A tyrosine sits on a strand of this target, a PemK-like, MazF-like toxin from Alphaproteobacteria, with its aromatic ring on offer to a binder. The site around it takes in valine-rich strand surface, a helix and the loop beyond. Here we compare variants of a nanobody (VHH) designed against that site. Every structure and outcome comes from computer prediction, and none is measured in the lab.

Target sequence: MTKPKIGDIWRYPYLWKREADAGEEGGRKPRPTALSAVVPVSAKSTLLYLLPITGTEPTKDQNALEIPATEIRRAGLSEYKRLWIIFDEYNRDELEASFYFEPNAGIGAFSKAFLKVMSMRFAQAIREQRASLVNRQD

Starting nanobody: ELQLVESGGGLVQAGGSLTVSCAASGFTFSINISHWSRQAPGKERELVATIIDGVRIEYADTVKGRFTISRDNAKNTLYLQMNSLKPEDTAMYYCARFRLLGPPKQYWGQGTQVTVSG

In silico complex, binder last:
């Protein structure tokens, strides 16, 4: 049983903030998502912080990072031509209690170098109060 | 190495208030996730509150409106201000800190006991 790690990419029914605001609970379809933080609380409780990956080109107003083609291939995402990580929002879930996080849904992982870039962008978005939380354990 | 030490626990009557502290000594991360968790006798440890970089705060439903997490950057200290305490809040309270930039690293305190009587 593989434990999720920072930088892993998992198929996960990510719930966009606009969907949560409209009253949706489950997300629409599992899709690639990036783990930006894994935070233990106890032996039986681990918080997961998940960033959305999209194939839709972001607008000028979105805080986005295009994933380099080499990272797309490395991470097992070669079915996609172009992908972006969005930093305007994130999902938080709890590994052991989640109805949404599946233990065998890992896809791949980013390189350590790209993970550092992603982590800096996530941290900056949080510091600037520009990342909205969707808590999946509500 | 970074060490976390909780303090400020004690015995308090129901309805009362108490502030527990988590002092960090050694090097500190510029950006981190910190949390308070608690464990009552015979129960699993549960999350109480999280704070990311002193900005993004979330509380467990059982403590919303009664507890406040905060951070004093000058003193490198995390606080949990607990008001309107109930016997159900009796637990050992633990702080933890997790690095966001660079290799994952986690630090835990040894805990401070809060006992609510009445």
């Amino acid at each position: 049983m593989t434990k999720p790690k920072i930088g892993d990419i998992w198929r996960y029914p990510y719930l966009w903030k606009r969907e949560a605001d409209a009253g949706e609970e489950g997300g629409r379809k599992p899709r690639p998502t990036a783990l930006s933080a894994v935070v233990p609380v106890s032996a039986k409780s681990t918080l997961l912080y998940l960033l959305p990956i999209t194939g839709t080109e972001p607008t000028k107003d979105q805080n986005a990072l295009e994933i380099p083609a080499t990272e797309i291939r490395r991470a097992g995402l070669s079915e996609y031509k172009r992908l972006w990580i969005i930093f305007d929002e994130y999902n938080r879930d709890e590994l052991e209690a989640s109805f949404y996080f599946e233990p065998n849904a890992g896809i791949g992982a980013f390189s350590k170098a790209f993970l550092k870039v992603m982590s800096m962008r996530f941290a900056q978005a949080i510091r600037e109060q520009r990342a909205s939380l969707v808590n999946r354990q509500d | 190495e970074l060490q976390l030490v909780e303090s400020g626990g004690g015995l308090v009557q129901a309805g009362g208030s108490l502030t527990v502290s988590c002092a960090a000594s050694g090097f500190t991360f510029s950006i981190n996730i910190s949390h308070w968790s608690r464990q009552a006798p015979g129960k699993e440890r549960e999350l109480v509150a999280t704070i990311i970089d002193g900005v993004r705060i979330e509380y467990a439903d059982t403590v919303k409106g009664r507890f406040t997490i905060s951070r004093d950057n000058a003193k490198n200290t995390l606080y949990l201000q607990m008001n309107s305490l109930k016997p159900e809040d009796t637990a050992m309270y633990y702080c933890a800190r997790f690095r966001l930039l660079g290799p994952p690293k986690q630090y835990w305190g040894q805990g401070t006991q809060v006992t609510v009587s009445g």

Residues are numbered sequentially along each chain, without an antibody numbering scheme. All mutations are in the nanobody, and each round builds on the baseline, the best design so far.

Round 1: what does p.Arg56Leu do in CDR2?

Result: predicted affinity falls. The binder's arginine hydrogen-bonds to the backbone of target Ala131. Leucine rests against target Ile126 instead, and that greasy contact apparently does not make up for what the longer side chain provides.

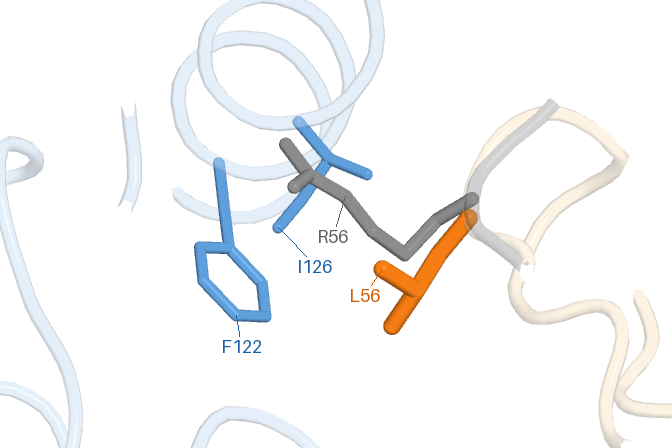
The p.Arg56Leu site near target Phe122 and Ile126, with the old binder overlaid on the new pose, the old side chain gray, the new one orange and target residues blue. Here and below, any dashes link polar atoms that lie close in one sampled model; the discussion ignores those that don't recur across predictions.

Round 2: how does p.Ile31Gly fare in CDR1?

Result: predicted affinity decreases sharply. Isoleucine lies against Ala123 and Arg127 on the target's helix. Glycine has no side chain and keeps no stable contact, probably leaving this patch uncovered.

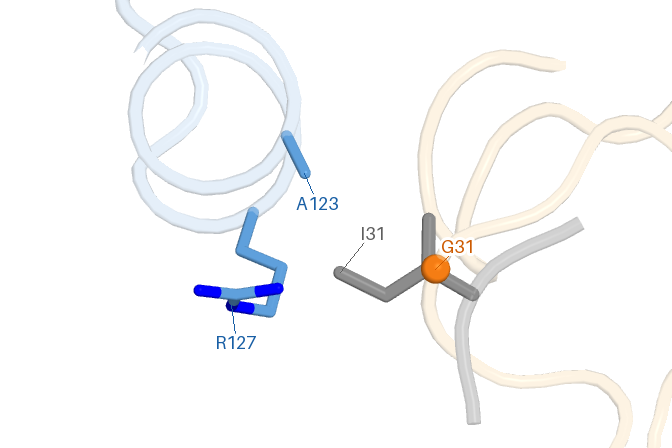
The p.Ile31Gly site with target Ala123 and Arg127.

Round 3: what happens when p.Ile31Thr joins p.Glu58Trp?

Result: predicted affinity falls steeply. In the baseline, binder Ile31 meets the helix while Glu58, in CDR2, meets target Arg92 and Leu133. The variant cannot be placed reliably, so we cannot tell whether threonine's polarity, tryptophan's bulk or both are responsible.

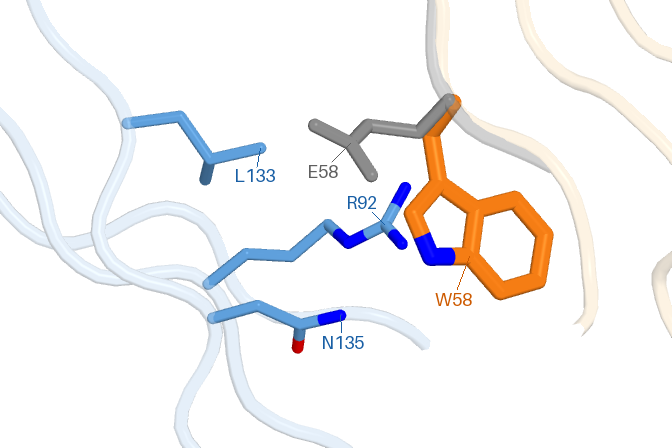
The p.Glu58Trp mutation overlaid on the earlier pose, with target Arg92, Leu133 and Asn135.

Round 4: what about p.Leu101Trp in CDR3?

Result: predicted affinity decreases. Leucine touches target Ser119 and Met120, whereas tryptophan touches Lys116 and Ser119. The binder's Pro104 also loses target Ile6, suggesting that the large ring shifts the loop's seating.

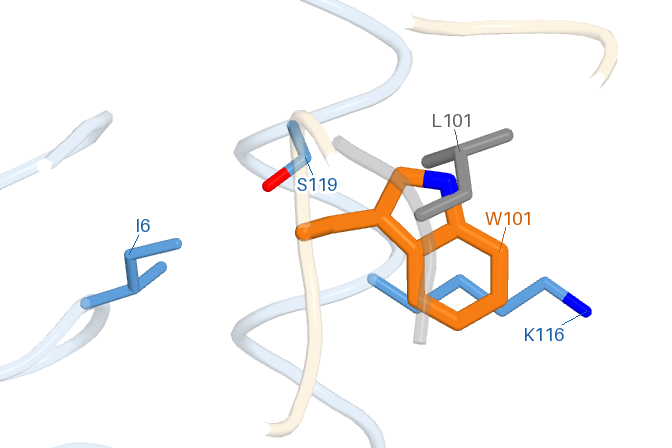
The p.Leu101Trp site with target Ile6, Lys116 and Ser119, the old binder overlaid on the new pose.

Round 5: how do p.Ile33Arg and p.Phe98Leu fare together?

Result: there is a large fall in predicted affinity. The original residues cover the target's strands, CDR1's Ile33 against Val39 and Tyr49, and CDR3's Phe98 against Val39 and Pro40. Burying a charge there could be costly, but the variant has no dependable pose and the two effects are not separated.

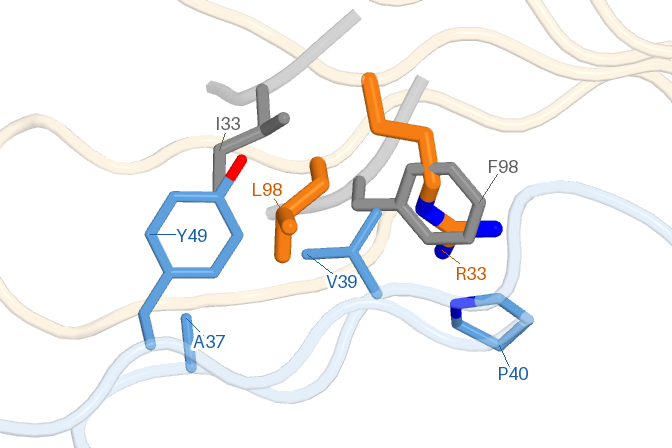
The p.Ile33Arg and p.Phe98Leu sites with target Ala37, Val39, Pro40 and Tyr49.

Round 6: what does p.Ile33Ala do alone?

Result: predicted affinity falls sharply. No reliable pose emerges, but alanine is probably too short to cover target Val39 and Tyr49 as isoleucine does. Being nonpolar seems insufficient here without the size to fill the space.

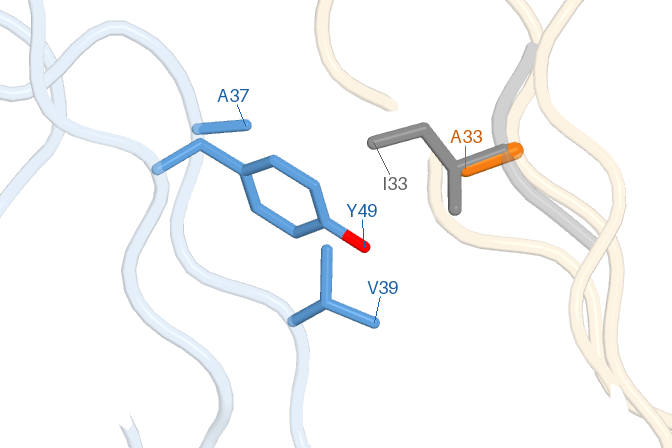
The p.Ile33Ala mutation overlaid on the earlier pose, with target Ala37, Val39 and Tyr49.

Round 7: how does CDR3 respond to p.Pro104Trp?

Result: predicted affinity is about unchanged. Tryptophan keeps proline's contact with target Ile6, adds Pro40 and hydrogen-bonds to the backbone of Val38. Meanwhile, binder Leu101 loses target Met120, which may offset the gains. The starting design remains the baseline.

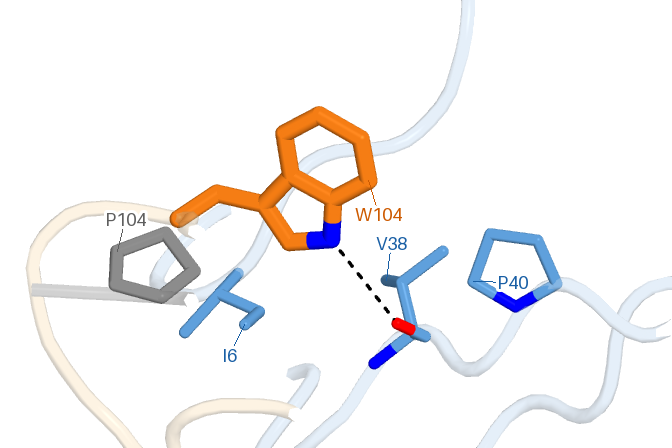
The p.Pro104Trp site with target Ile6, Val38 and Pro40.

Round 8: what follows from p.Gly102Pro in the same loop?

Result: predicted affinity rises, and the mutation enters the baseline. Glycine has no lasting contact, but proline sits against Leu115 and Lys116 on the target's helix. Its ring also restricts the backbone, which may hold CDR3 in a useful shape. Elsewhere, binder Gln106 gains a hydrogen bond to the backbone of target Pro40 as binder His35 loses its own.

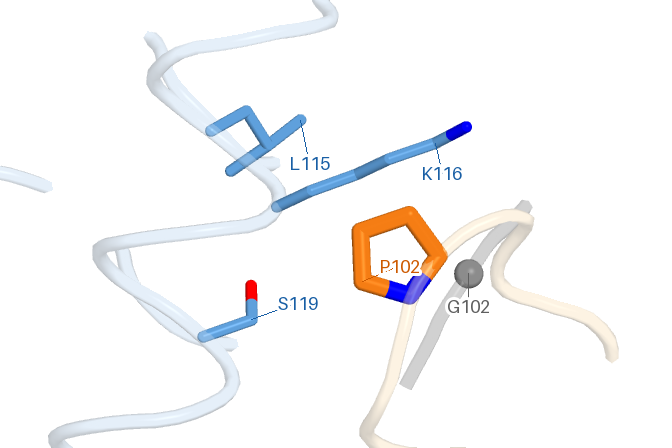
The p.Gly102Pro site with target Leu115, Lys116 and Ser119.

Round 9: what is the effect of p.Ile31Leu?

Result: predicted affinity holds about level, and the baseline keeps isoleucine. Leucine retains target Ala123 and trades Arg127 for Met120. A similarly sized hydrophobic side chain appears to cover the helix about as well.

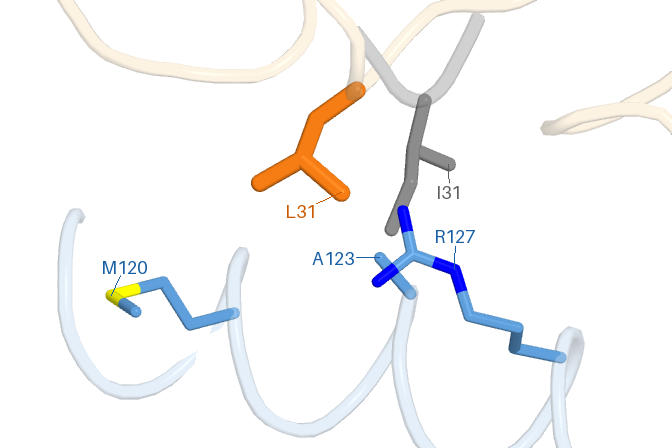
The p.Ile31Leu site with target Met120, Ala123 and Arg127.

Round 10: what if p.Ile33Arg comes with p.Asp53Lys?

Result: predicted affinity decreases greatly. In the baseline, binder Ile33 touches target Tyr49, and CDR2's Asp53 forms a salt bridge with target Arg127. The mutations would put positive charge at a hydrophobic contact and beside an arginine. Either could hurt, and there is no trustworthy pose to distinguish them.

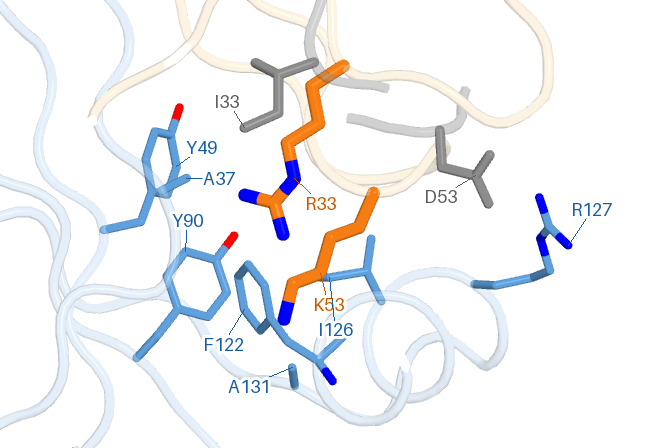
The p.Ile33Arg and p.Asp53Lys mutations overlaid on the earlier pose, with target residues including Tyr49, Ile126 and Arg127.

Round 11: how does p.Leu100Pro fare in CDR3?

Result: predicted affinity falls a long way. Leucine lies against target Phe122 and Ala123, while the proline variant has no convincing placement. Proline likely gives up that hydrophobic reach and may also bend the loop unfavorably.

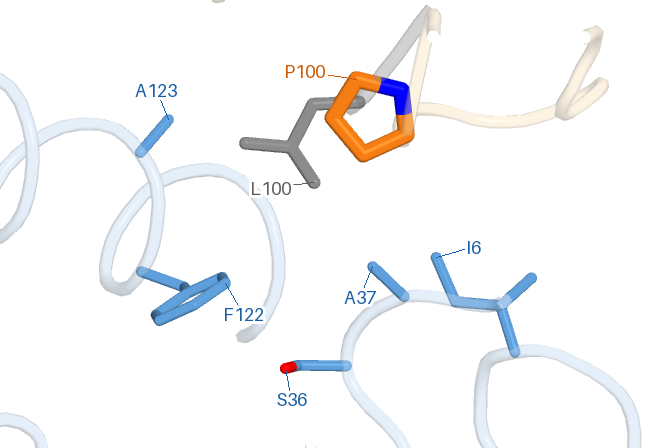
The p.Leu100Pro site with target Ile6, Ser36, Ala37, Phe122 and Ala123.

Round 12: what do p.Arg56Phe and p.Glu58Leu do as a pair?

Result: predicted affinity barely moves, and neither is kept. Phenylalanine loses arginine's hydrogen bond to target Ala131 but lies against both Ala131 and Leu133. Leucine keeps glutamate's contacts with target Arg92 and Leu133 and adds Asn135. Nonpolar contact may be compensating for lost polar bonds.

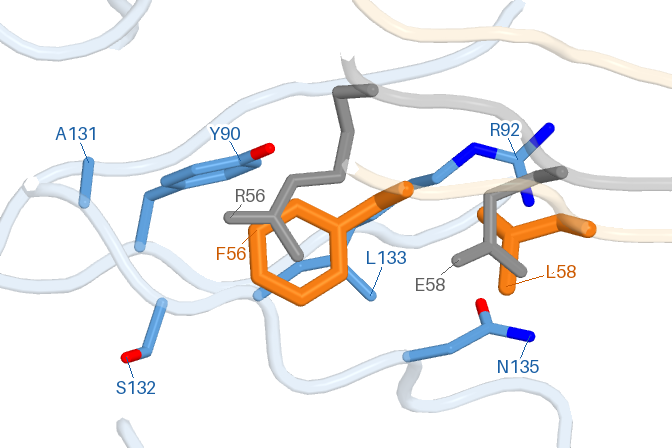
The p.Arg56Phe and p.Glu58Leu sites with target residues including Arg92, Ala131, Leu133 and Asn135.

Round 13: what happens with p.Pro102Ala?

Result: predicted affinity decreases. Alanine gives up proline's contacts with target Leu115 and Lys116 and only grazes Ile6. The hydrogen bond to target Pro40 reverts from binder Gln106 to His35, supporting the idea that proline influences how the whole loop sits.

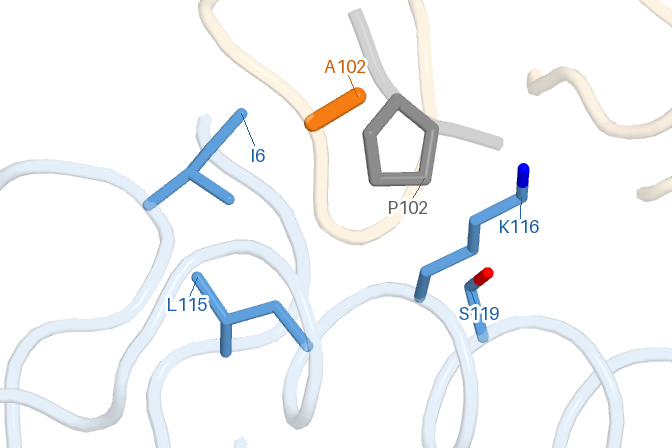
The p.Pro102Ala site with target Ile6, Leu115, Lys116 and Ser119.

Round 14: what does the charge reversal p.Glu58Lys do?

Result: predicted affinity stays much the same, so glutamate remains. Lysine still touches target Arg92 and Leu133 and also reaches Asn135. The sign of the charge seems to matter little, perhaps because the target has both Arg92 and Asp138 nearby.

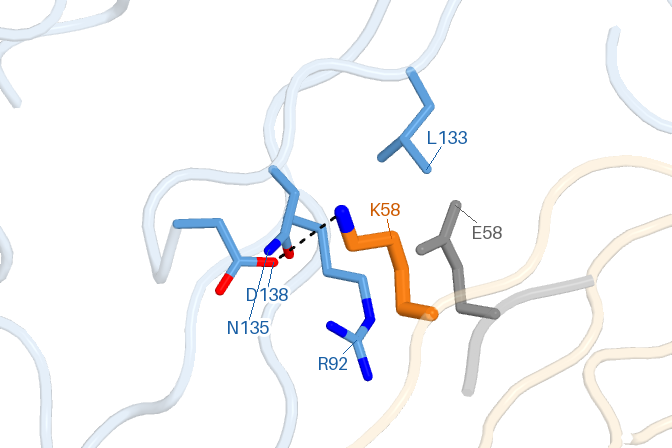
The p.Glu58Lys site with target Arg92, Leu133, Asn135 and Asp138.

Round 15: how does p.Ile31Val fare alongside p.Val55Pro?

Result: predicted affinity increases, and both join the baseline. Binder Val31 keeps isoleucine's contacts with target Ala123 and Arg127 and adds Ile126. In CDR2, Val55 touches target Ile126 and Gln129, whereas Pro55 has no consistent contact. A closer fit on the helix or a stiffer loop could explain the gain, but neither mutation is tested alone. The gain comes despite the loss of salt bridges to target Lys44 and Arg127.

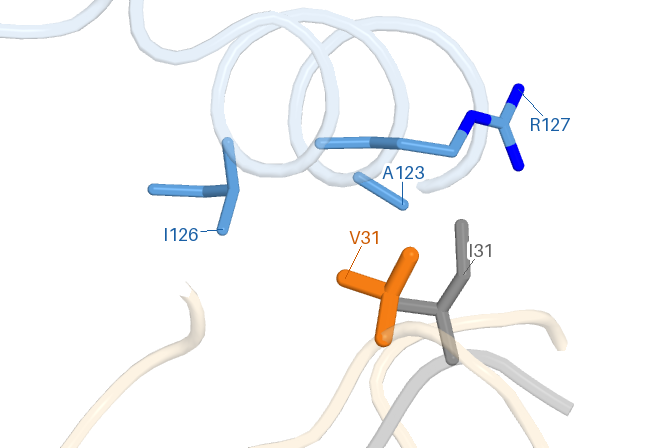
The p.Ile31Val site with target Ala123, Ile126 and Arg127.

Round 16: what is the effect of p.Pro102Glu?

Result: a steep decrease in predicted affinity follows. In this baseline, proline meets target Lys116, Ser119 and Met120. Glutamate could in principle pair with the lysine, yet the variant finds no reliable pose. Losing the ring and adding a charge at a close-fitting surface may both contribute.

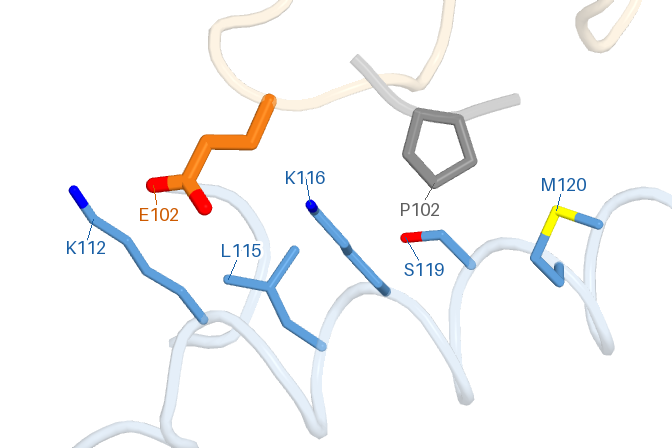
The p.Pro102Glu mutation overlaid on the earlier pose, with target Lys112, Leu115, Lys116, Ser119 and Met120.

Round 17: what does p.Pro104Phe do?

Result: predicted affinity rises, and the mutation is carried forward. Phenylalanine keeps proline's contact with target Ile6 and extends to Leu115 and Ser119, plausibly bridging the target's N-terminal loop and its helix. Tryptophan reaches toward the strand instead in round 7, though on a different baseline, so ring shape may not be the whole explanation.

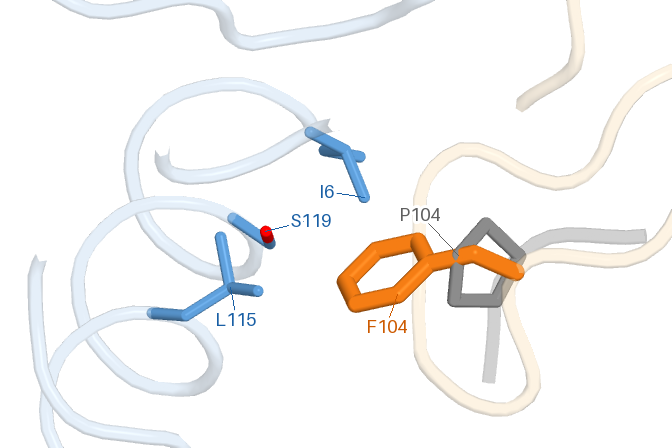
The p.Pro104Phe site with target Ile6, Leu115 and Ser119.

Round 18: how does p.Glu58His fare?

Result: predicted affinity is essentially unchanged, and the baseline stands. Glutamate touches target Arg92 and Leu133 and hydrogen-bonds to Asn135, but sits near the negative Asp138. Histidine avoids that repulsion and hydrogen-bonds to Arg92 and Asn135 while losing Leu133, in what looks like an even trade.

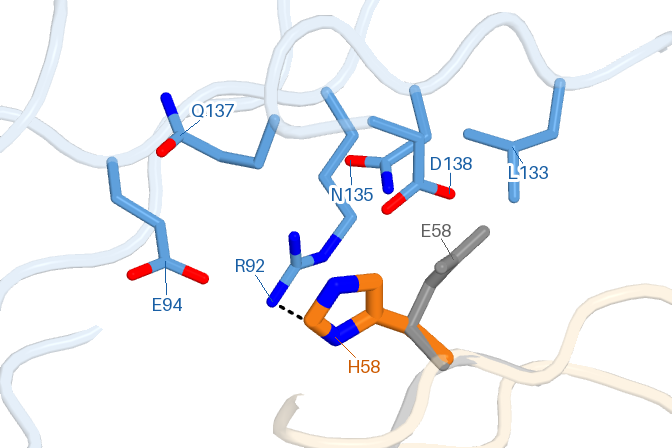
The p.Glu58His site with target residues including Arg92, Leu133, Asn135 and Asp138.

The best design overall is the round 17 variant, carrying p.Ile31Val, p.Val55Pro, p.Gly102Pro and p.Pro104Phe. Its predicted affinity is far above that of the start, and its interface is modelled with confidence.

Final nanobody: ELQLVESGGGLVQAGGSLTVSCAASGFTFSVNISHWSRQAPGKERELVATIIDGPRIEYADTVKGRFTISRDNAKNTLYLQMNSLKPEDTAMYYCARFRLLPPFKQYWGQGTQVTVSG

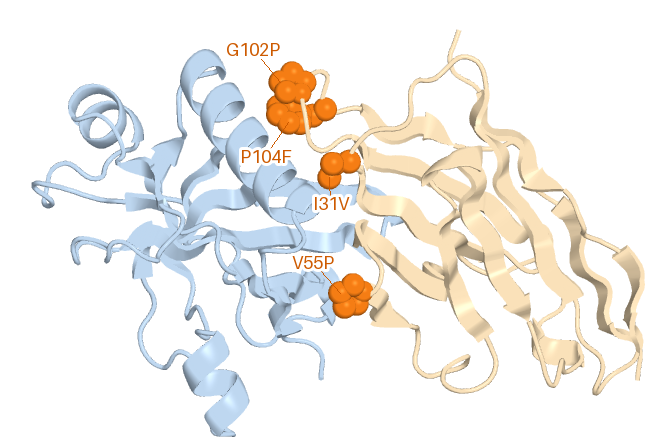
The whole final complex, with the target pale blue, the binder pale orange and side chains that differ from the start as orange spheres.

What the predictions favor against this target is well-fitted hydrophobic coverage of both strands and helix. On the strands, binder Ile33 meets target Tyr49, and binder Phe98 lies along target Ala37, Val38 and Val39. On the helix, they favor valine, isoleucine or leucine at binder position 31, near target Ala123, and leucines at 100 and 101, against target Phe122 and Met120 respectively. Proline at 102 and phenylalanine at 104 extend that coverage to target Lys116, Leu115 and Ile6.

CDR2 offers more latitude. Arginine at binder position 56 supplies hydrogen bonds to the target's backbone, although phenylalanine there does about as well when paired with leucine at 58. Position 58 also accepts glutamate, lysine or histidine, while proline at 55 is supported only together with valine at 31.

The predictions argue against stripping the side chain at binder position 31, shrinking it at 33, or replacing Pro102 with alanine or, especially, glutamate. They also disfavor leucine alone at 56, proline at 100 and tryptophan at 101. Arginine at 33 and the combination of Thr31 with Trp58 are best avoided too, though that evidence comes only from paired mutations.